Q: The target is a DUF2653 family protein from Heyndrickxia, with this sequence: METLKLSEQDLINAVCMYVADQHYAYPENVMAVLTYDDDTGYGADVELNGRDLDPLTEPKLIQAIRKYLEEAYSIDPFAVSIRLEIEDQDGMVAYVD

The starting design is an 80-residue minibinder: MSERAKKYLVYVFRLVFENEEMQRLVLEKLGISEEELEALKRRFEELGGSIEFVDEVARSPRGEEIIRIFKRAYRIVMRQ

Here is the predicted structure of the unmutated complex.
């Protein structure tokens, strides 16, 4: 499998779909901001219909990406590795290979 | 501060310097003067939008406060 690069918008979409599924809501009602901090790692601040939810931790962010890969790309999420990176122009991205 | 944290901050700074709403928020609500904002933007451009800018800001007397303000503006606007 060639390396797939998920854009920042792909990652936001993955988070929104994951959170919406957990709350029986529509992804378009979820707002997400991808975050990084040395103490807590990668994550996401999330809001549903204007209500703040607990942030996604890095394990939850990866779980959201795995679900997204399966649903949007028909990729076996356990047959690939996921590497998060922060790039000057592209922001937060994921490399899947 | 790790290289990854600096890269995140470069991205945050770049978005603020490109987004009028974020700039308005730092000026009106978060305590950055117009002179300070313009000086930071000019220096960011002079350093090529690099992690060296973050190092320079972090060494400055107000560096931690400036970083917090820019991160706050980013998070507020991006959640809207």
């Amino acid at each position: 499998m060639e390396t797939l690069k998920l854009s920042e918008q792909d990652l936001i979409n993955a988070v929104c779909m994951y959170v919406a599924d957990q709350h029986y809501a529509y992804p378009e009602n979820v707002m997400a901001v991808l975050t990084y901090d040395d103490d807590t790692g990668y994550g996401a601040d999330v809001e549903l219909n204007g209500r703040d939810l607990d942030p996604l931790t890095e394990p939850k962010l990866i779980q959201a990406i795995r679900k997204y890969l399966e649903e949007a790309y028909s990729i076996d999420p356990f047959a690939v590795s996921i590497r998060l990176e922060i790039e000057d122009q592209d922001g937060m991205v994921a490399y899947v290979d | 501060m790790s290289e990854r944290a600096k890269k995140y901050l470069v991205y945050v700074f770049r978005l603020v310097f490109e987004n009028e709403e974020m700039q308005r928020l730092v000026l009106e609500k978060l305590g950055i003067s117009e002179e300070e904002l313009e000086a930071l933007k000019r220096r960011f451009e002079e350093l090529g939008g690099s992690i060296e800018f973050v190092d320079e800001v972090a060494r400055s007397p107000r560096g931690e406060e400036i970083i917090r303000i820019f991160k706050r503006a980013y998070r507020i606007v991006m959640r809207q």

What is the binding site like?

A: It centres on the target's strands, where Met31, Val33, Thr35, Tyr36, Tyr42 and Ile86 offer surfaces to pack against. The site is also rich in acidic target residues, including Glu8, Asp38, Asp45, Glu47, Asp52 and Asp88. Every structure and binding outcome here is computed rather than measured.

Q: Taking the starting binder as the running best, is p.Arg14Ile likely to hurt the interaction?

A: No, predicted binding stays about the same. Arg14, in the binder's first helix, hydrogen-bonds to the backbone of target Asp88, whereas isoleucine only grazes that residue. The bond therefore seems dispensable, but with nothing gained, the edit is not kept.

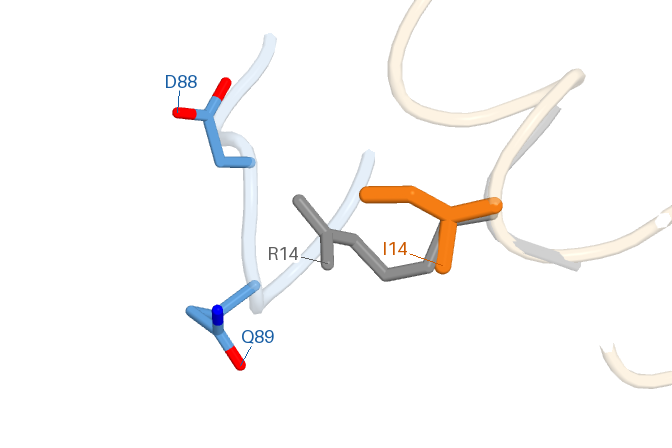
The p.Arg14Ile edit beside target Asp88 and Gln89, with the old side chain gray, the new one orange and target residues blue. Dashes in these pictures mark polar contacts in a single prediction; the text goes by what most predictions agree on, which may be fewer bonds.

Q: I only have budget for candidates that improve binding. Does p.Lys7Leu/p.Tyr8Ile qualify?

A: It doesn't; predicted binding falls sharply. In the binder's first helix, Lys7 rests on target Ile86, and Tyr8 spans target Thr35, Tyr36 and Ile86. The candidate has no reliable placement, so its contacts are unknown. Losing the broad ring may matter, but the two edits cannot be separated here.

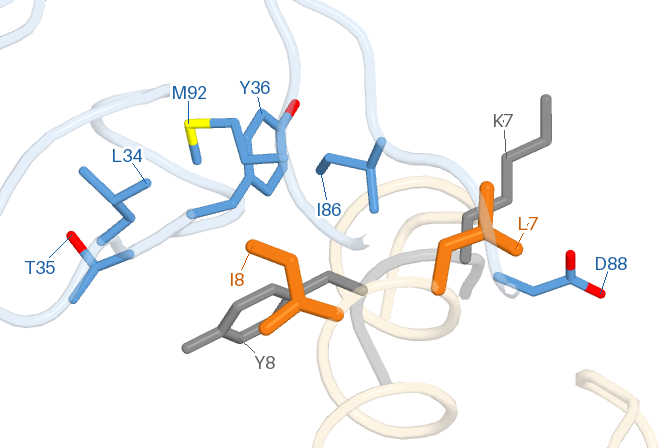
The p.Lys7Leu/p.Tyr8Ile edits, with target residues including Thr35, Tyr36 and Ile86.

Q: Does p.Arg75Tyr/p.Gln80Val weaken or strengthen binding?

A: It weakens predicted binding. Arg75, in the binder's fifth helix, lies against target Thr35 and forms a salt bridge with target Asp45, while the binder's terminal Gln80 has no consistent partner. How this candidate sits is uncertain. Tyrosine cannot supply the positive charge, a plausible cost, though the valine may contribute too.

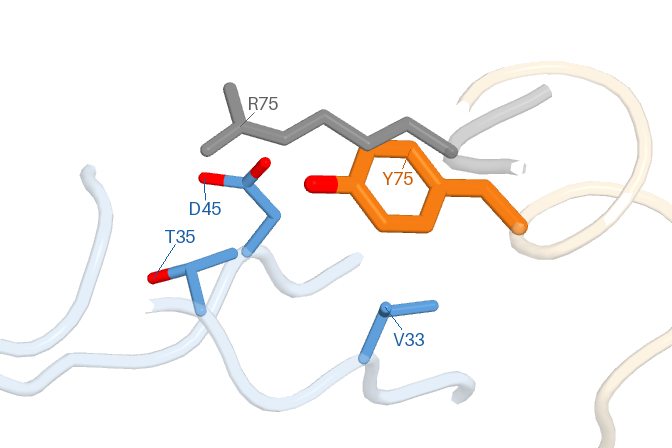
The p.Arg75Tyr edit near target Val33, Thr35 and Asp45.

Q: Is p.Tyr74Leu likely to hurt the interaction?

A: No, the modelled interaction is about as good. Leucine covers target Val33 from the fifth helix, as tyrosine does. Binder Met78 picks up target Met31, Ala32 and Val46, while binder Arg79 loses its contact with target Val33 and its salt bridge to target Glu47. These changes may cancel out. The start remains the running best.

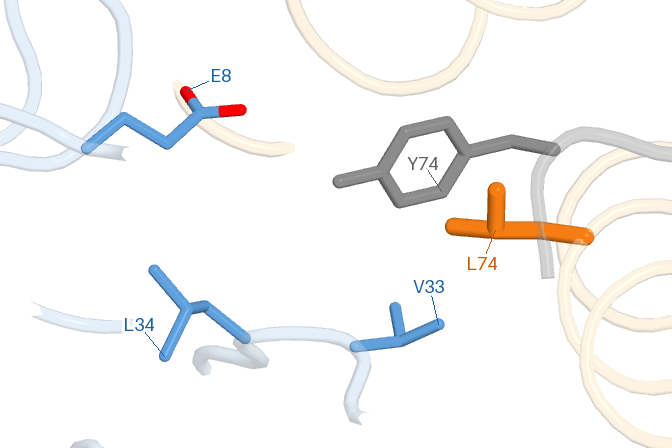
The p.Tyr74Leu edit with target Glu8, Val33 and Leu34.

Q: Does p.Ser2Ile/p.Tyr74Met qualify as an improvement?

A: It doesn't; computed binding drops a long way. Ser2, in the binder's opening loop, holds target Asp38 through both backbone and side-chain hydrogen bonds. Isoleucine has no hydroxyl to offer that carboxylate, while methionine replaces the ring on target Val33. With two edits and no trustworthy pose, the lost hydroxyl is only a suspect.

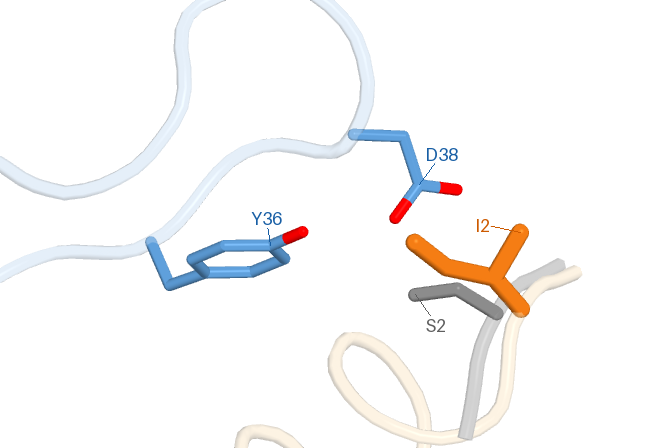
The p.Ser2Ile edit beside target Tyr36 and Asp38.

Q: Does p.Arg14Tyr/p.Gln80Trp weaken or strengthen binding?

A: It is predicted to weaken it. Binder position 14 gives up its bond to the backbone of target Asp88 and finds no lasting replacement, and the tryptophan at the binder's end merely brushes target Met31. Since isoleucine loses the same bond without an evident penalty, the contacts don't explain the decline well.

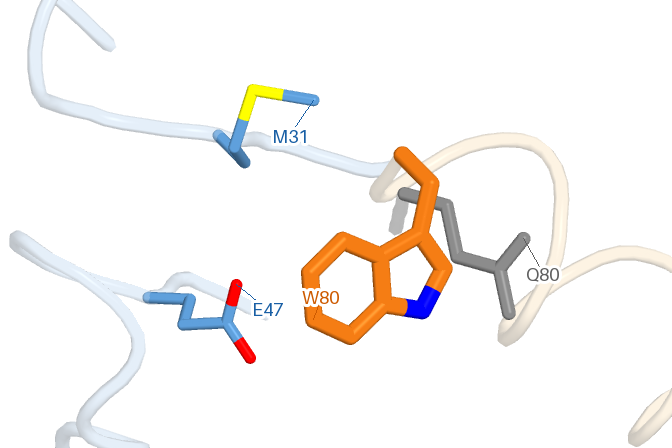
The p.Gln80Trp edit near target Met31 and Glu47.

Q: Would p.Ser2Glu hurt the interaction?

A: Yes, it is expected to. Glutamate keeps the backbone hydrogen bond to target Asp38 and adds a bond to target Tyr36, but it puts a negative charge beside Asp38, where serine donates a hydrogen bond. Binder Arg4 also loses its bond to target Tyr42. Repulsion and the lost bonds probably outweigh the new contact.

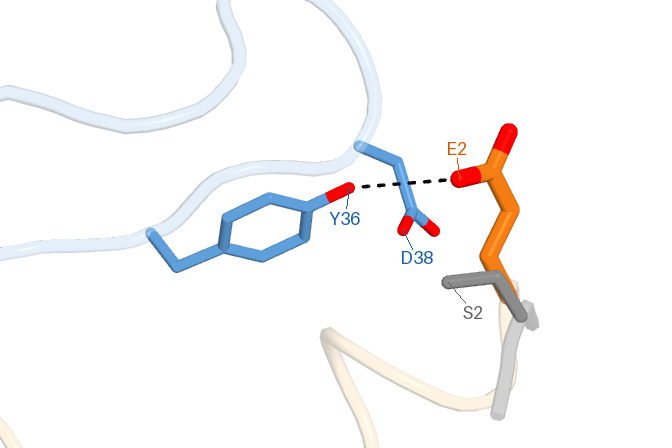
The p.Ser2Glu edit with target Tyr36 and Asp38.

Q: Does p.Met1Arg/p.Tyr8Phe earn a place in my budget?

A: It does; predicted binding goes up, and both edits enter the running best. Binder residue 1 only skims target Asp38, before and after. Phenylalanine keeps tyrosine's packing on target Thr35, Tyr36 and Ile86, and binder Tyr74 gains a hydrogen bond to the backbone of target Leu34. A ring without a hydroxyl may be easier to bury here, although neither edit can be credited alone.

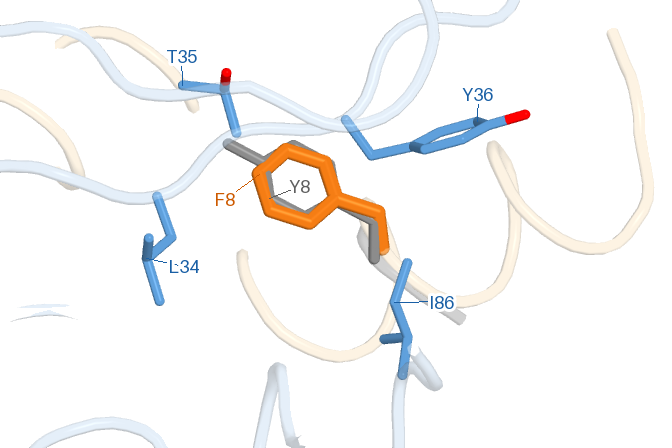
The p.Tyr8Phe edit among target Leu34, Thr35, Tyr36 and Ile86.

Q: Against that running best, does p.Lys7Val/p.Phe8Trp weaken or strengthen binding?

A: It weakens modelled binding. Valine extends lysine's contact with target Ile86 to Glu87 and Asp88, tryptophan keeps phenylalanine's partners, and binder Tyr11 gains target Asp88 and Gln89. The added contacts don't account for a loss. The larger ring might fit less well, or lysine's charge might be missed near this acidic loop.

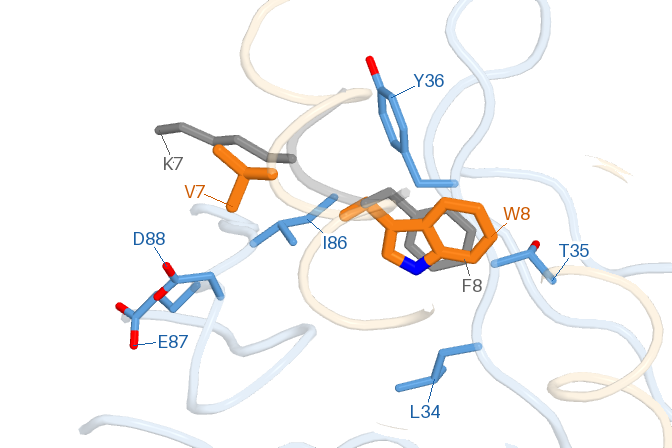
The p.Lys7Val/p.Phe8Trp edits, with target residues including Tyr36, Ile86, Glu87 and Asp88.

Q: Is p.Phe8Gly likely to harm the interaction?

A: Yes, the predicted harm is severe. Glycine removes the whole side chain that bridges target Thr35, Tyr36 and Ile86, and the binder no longer has a dependable pose. It probably leaves that patch uncovered, and its flexibility may also loosen the first helix.

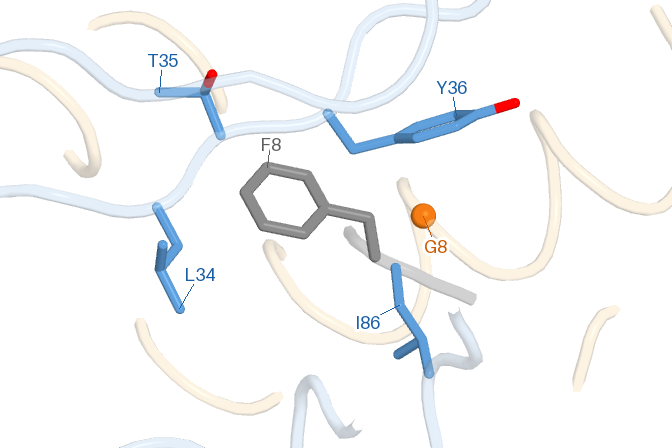
The p.Phe8Gly edit with target Leu34, Thr35, Tyr36 and Ile86.

Q: Does p.Ala5Lys count as an improvement?

A: It doesn't; expected binding falls steeply. Ala5, in the binder's first helix, sets its methyl group against target Tyr36. With lysine, the binder cannot be placed with confidence. The likely problem is room: a long, charged side chain seems ill suited to this close approach, even on an acidic target.

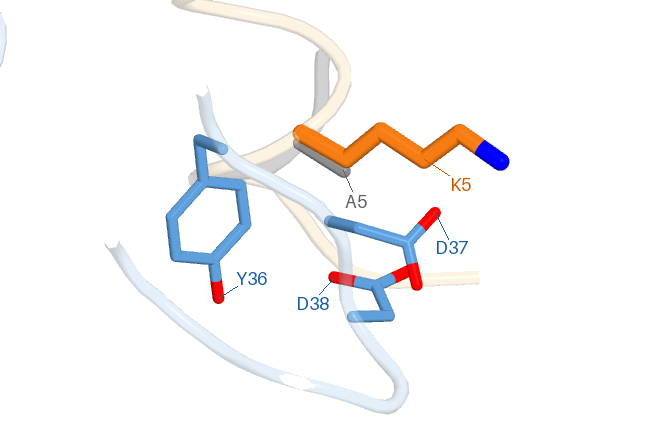
The p.Ala5Lys edit beside target Tyr36, Asp37 and Asp38.

Q: Does p.Phe8Leu weaken or strengthen binding?

A: It greatly weakens predicted binding. Leucine retains target Ile86 but loses Thr35 and Tyr36. Binder Tyr74 loses its bond to target Leu34, and binder Met78 leaves target Val33. Binder Arg4 gains a bond to target Tyr36, and binder Tyr11 meets target Gln89 and Asp90, but these apparently don't compensate. Being hydrophobic seems insufficient at position 8.

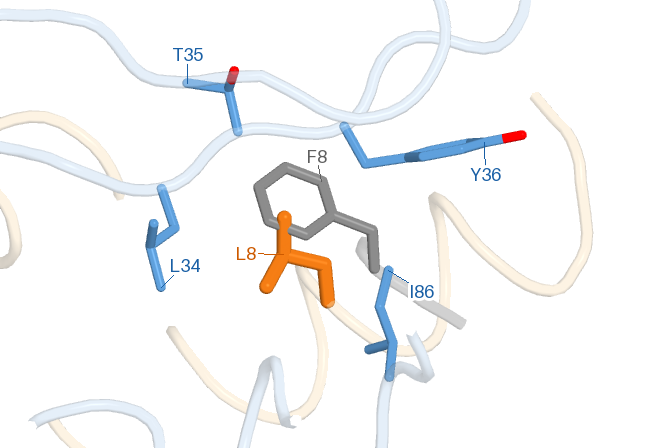
The p.Phe8Leu edit among target Leu34, Thr35, Tyr36 and Ile86.

Q: Is p.Ala5Gly/p.Arg75Lys likely to hurt?

A: No, computed binding is roughly unchanged. Glycine trades alanine's packing on target Tyr36 for faint contact with Tyr36 and Asp38, and lysine preserves arginine's salt bridge to target Asp45. This suggests that smallness matters at binder position 5 and positive charge at 75. Neither edit is carried forward.

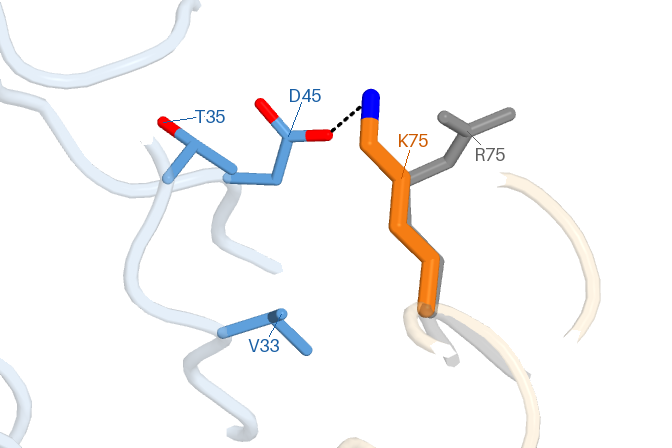
The p.Arg75Lys edit near target Val33, Thr35 and Asp45.

Q: If I keep only improvements, does p.Phe8Ile qualify?

A: It doesn't; predicted binding is far lower. Isoleucine still touches target Thr35, Tyr36 and Ile86, but the binder shifts. Its Ser2 loses its bonds to target Asp38, and its Arg4 stops packing against target Tyr42 while gaining a bond to Tyr36. Binder Tyr11 gains target Gln89 and Asp90. A branched side chain may reach the flat ring's partners only by displacing its neighbours.

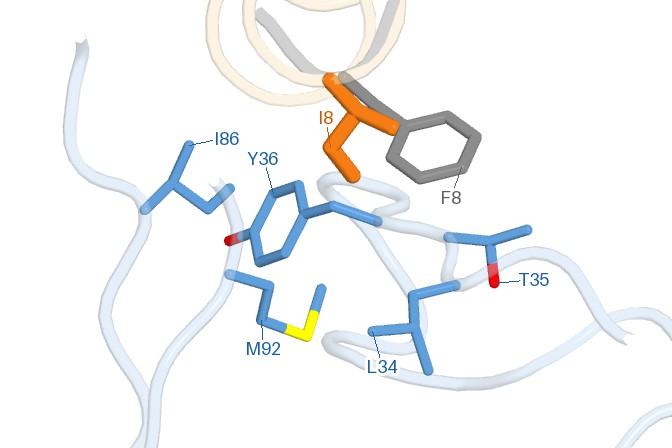
The p.Phe8Ile edit, with the old binder laid onto the new pose, near target Thr35, Tyr36, Ile86 and Met92.

Q: Does p.Arg4Pro/p.Ala5Lys weaken or strengthen binding?

A: It weakens modelled binding by a wide margin. Binder Arg4 lies against target Tyr36, Tyr42 and Ile86 and hydrogen-bonds to Tyr42; proline keeps only Tyr36. Lysine touches target Tyr36 and forms a salt bridge with Asp38, but binder Ser2 loses its bonds to that aspartate. The new charge pair seems a poor trade. Since p.Ala5Lys alone is already very damaging, proline's share is unclear.

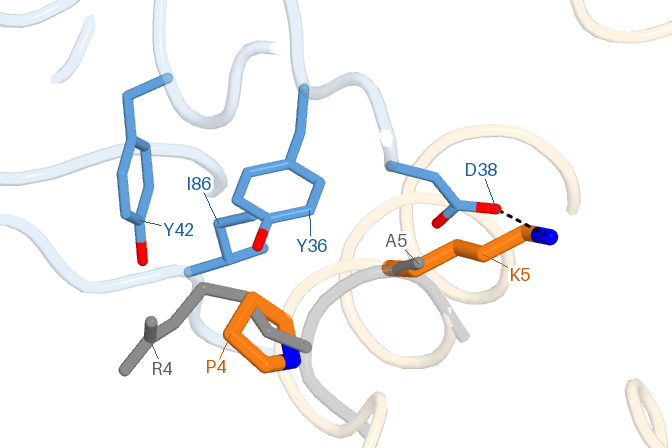
The p.Arg4Pro/p.Ala5Lys edits with target Tyr36, Asp38, Tyr42 and Ile86.

Q: Would p.Ser2Phe hurt the interaction?

A: Yes, it is predicted to hurt badly. Phenylalanine replaces the small hydroxyl-bearing side chain that bonds to target Asp38 with a bulky nonpolar ring, and no convincing pose emerges. Together with the glutamate result, this points to a preference for a compact hydrogen-bond donor.

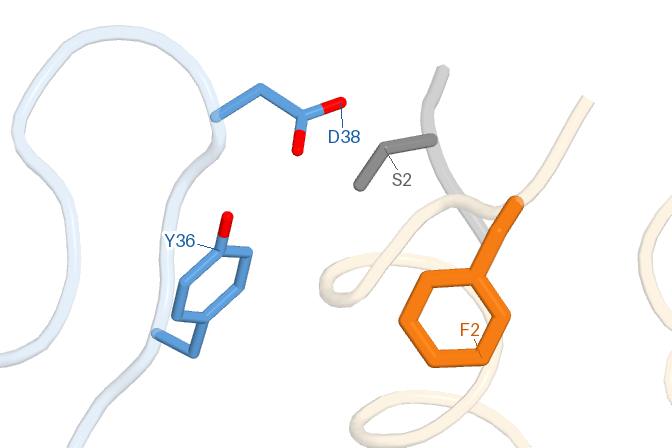
The p.Ser2Phe edit, with the candidate laid onto the earlier design's pose, beside target Tyr36 and Asp38.

Q: Does p.Tyr74Trp/p.Met78Leu qualify for the budget?

A: It doesn't; computed binding drops sharply. Both edits lie in the binder's fifth helix. Tryptophan stays on target Val33 but loses tyrosine's bond to the backbone of Leu34. Leucine keeps target Val33 and adds Met31 and Asp45, while binder Arg79 loses its Val33 contact. The lost bond or a poorer fit along the strand could be responsible, but neither edit is isolated.

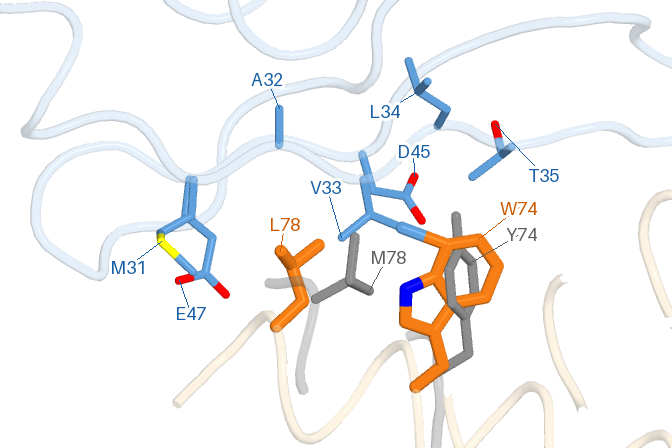
The p.Tyr74Trp/p.Met78Leu edits, with the old binder laid onto the new pose, near target Met31, Val33, Leu34 and Asp45.

Q: Does p.Ser2His/p.Arg4Phe weaken or strengthen binding?

A: It weakens predicted binding severely, and the candidate's placement is too uncertain to assign contacts. Histidine is much bulkier than the serine that bonds to target Asp38. Phenylalanine lacks arginine's hydrogen bond to target Tyr42 and may not match its flexible reach across target Tyr36, Tyr42 and Ile86. Either edit, or both, could be to blame.

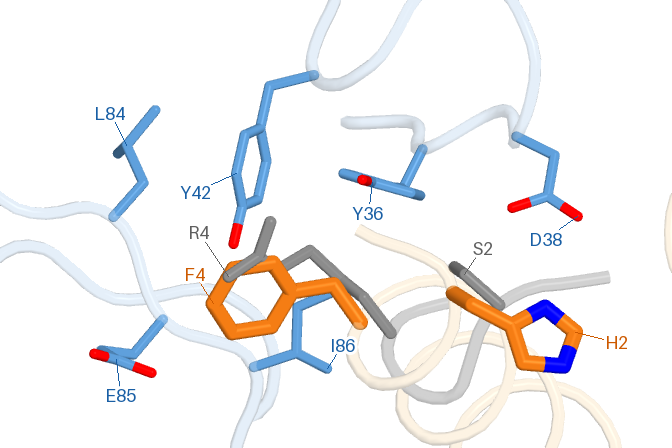
The p.Ser2His/p.Arg4Phe edits, with target residues including Tyr36, Asp38, Tyr42 and Ile86.

Q: Is p.Leu15Val likely to hurt the interaction?

A: No, it is predicted to help, and it joins the running best. Neither leucine nor valine at this position in the binder's first helix makes sustained contact with the target, and the only contact change is that binder Arg79 leaves target Val33. That doesn't explain the gain. An effect on the binder's own packing is possible, but remains a guess.

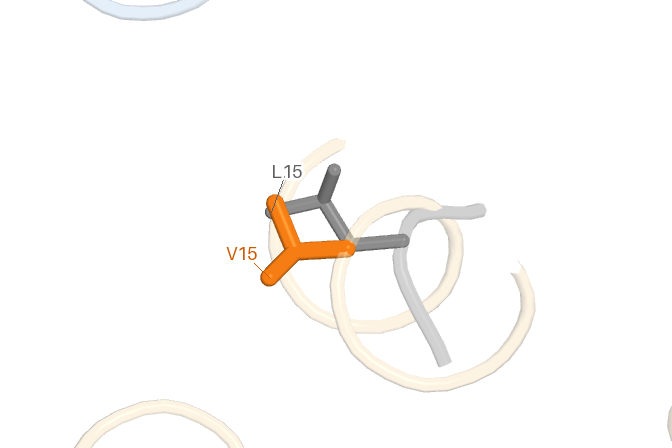
The p.Leu15Val edit, with no target residue close enough to be drawn.

Q: Which design is best overall?

A: The one carrying p.Met1Arg/p.Tyr8Phe/p.Leu15Val, which is predicted to bind far better than the start: RSERAKKFLVYVFRVVFENEEMQRLVLEKLGISEEELEALKRRFEELGGSIEFVDEVARSPRGEEIIRIFKRAYRIVMRQ

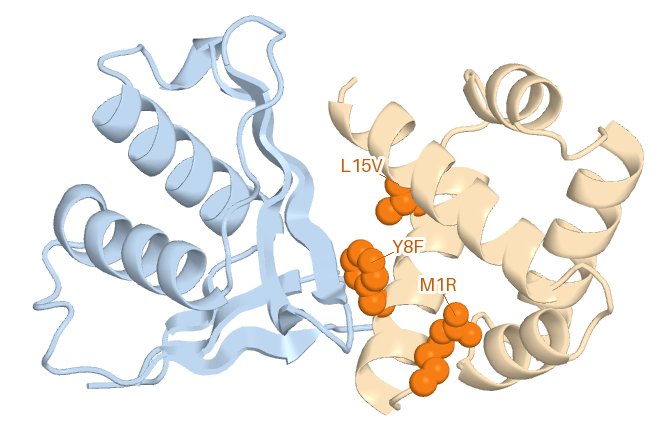
The whole final complex, with the target pale blue, the binder pale orange and side chains that differ from the start as orange spheres.

Q: What does this target want from a binder?

A: The predictions favor a closely fitted patch around target Tyr36. Binder position 8 does best with a flat, six-membered aromatic ring spanning target Thr35, Tyr36 and Ile86, with phenylalanine in the best design. Position 2 favors serine for bonding to target Asp38, and position 5 a very small side chain. Binder Arg4 supplies reach and a hydrogen bond to target Tyr42, although it is never edited alone.

On the fifth helix, the favored design covers target Val33 with Tyr74 and Met78, and sets Arg75 and Arg79 against target Asp45, Glu47 and Asp52. Lysine appears acceptable at binder position 75. In the starting design, leucine at 74 and isoleucine at 14 are also tolerated.

The predictions argue against glycine, leucine or isoleucine at binder position 8, an acidic or bulky residue at 2, and lysine at 5. They also favor preserving fit over adding contacts, since several candidates touch new target residues and still fare worse.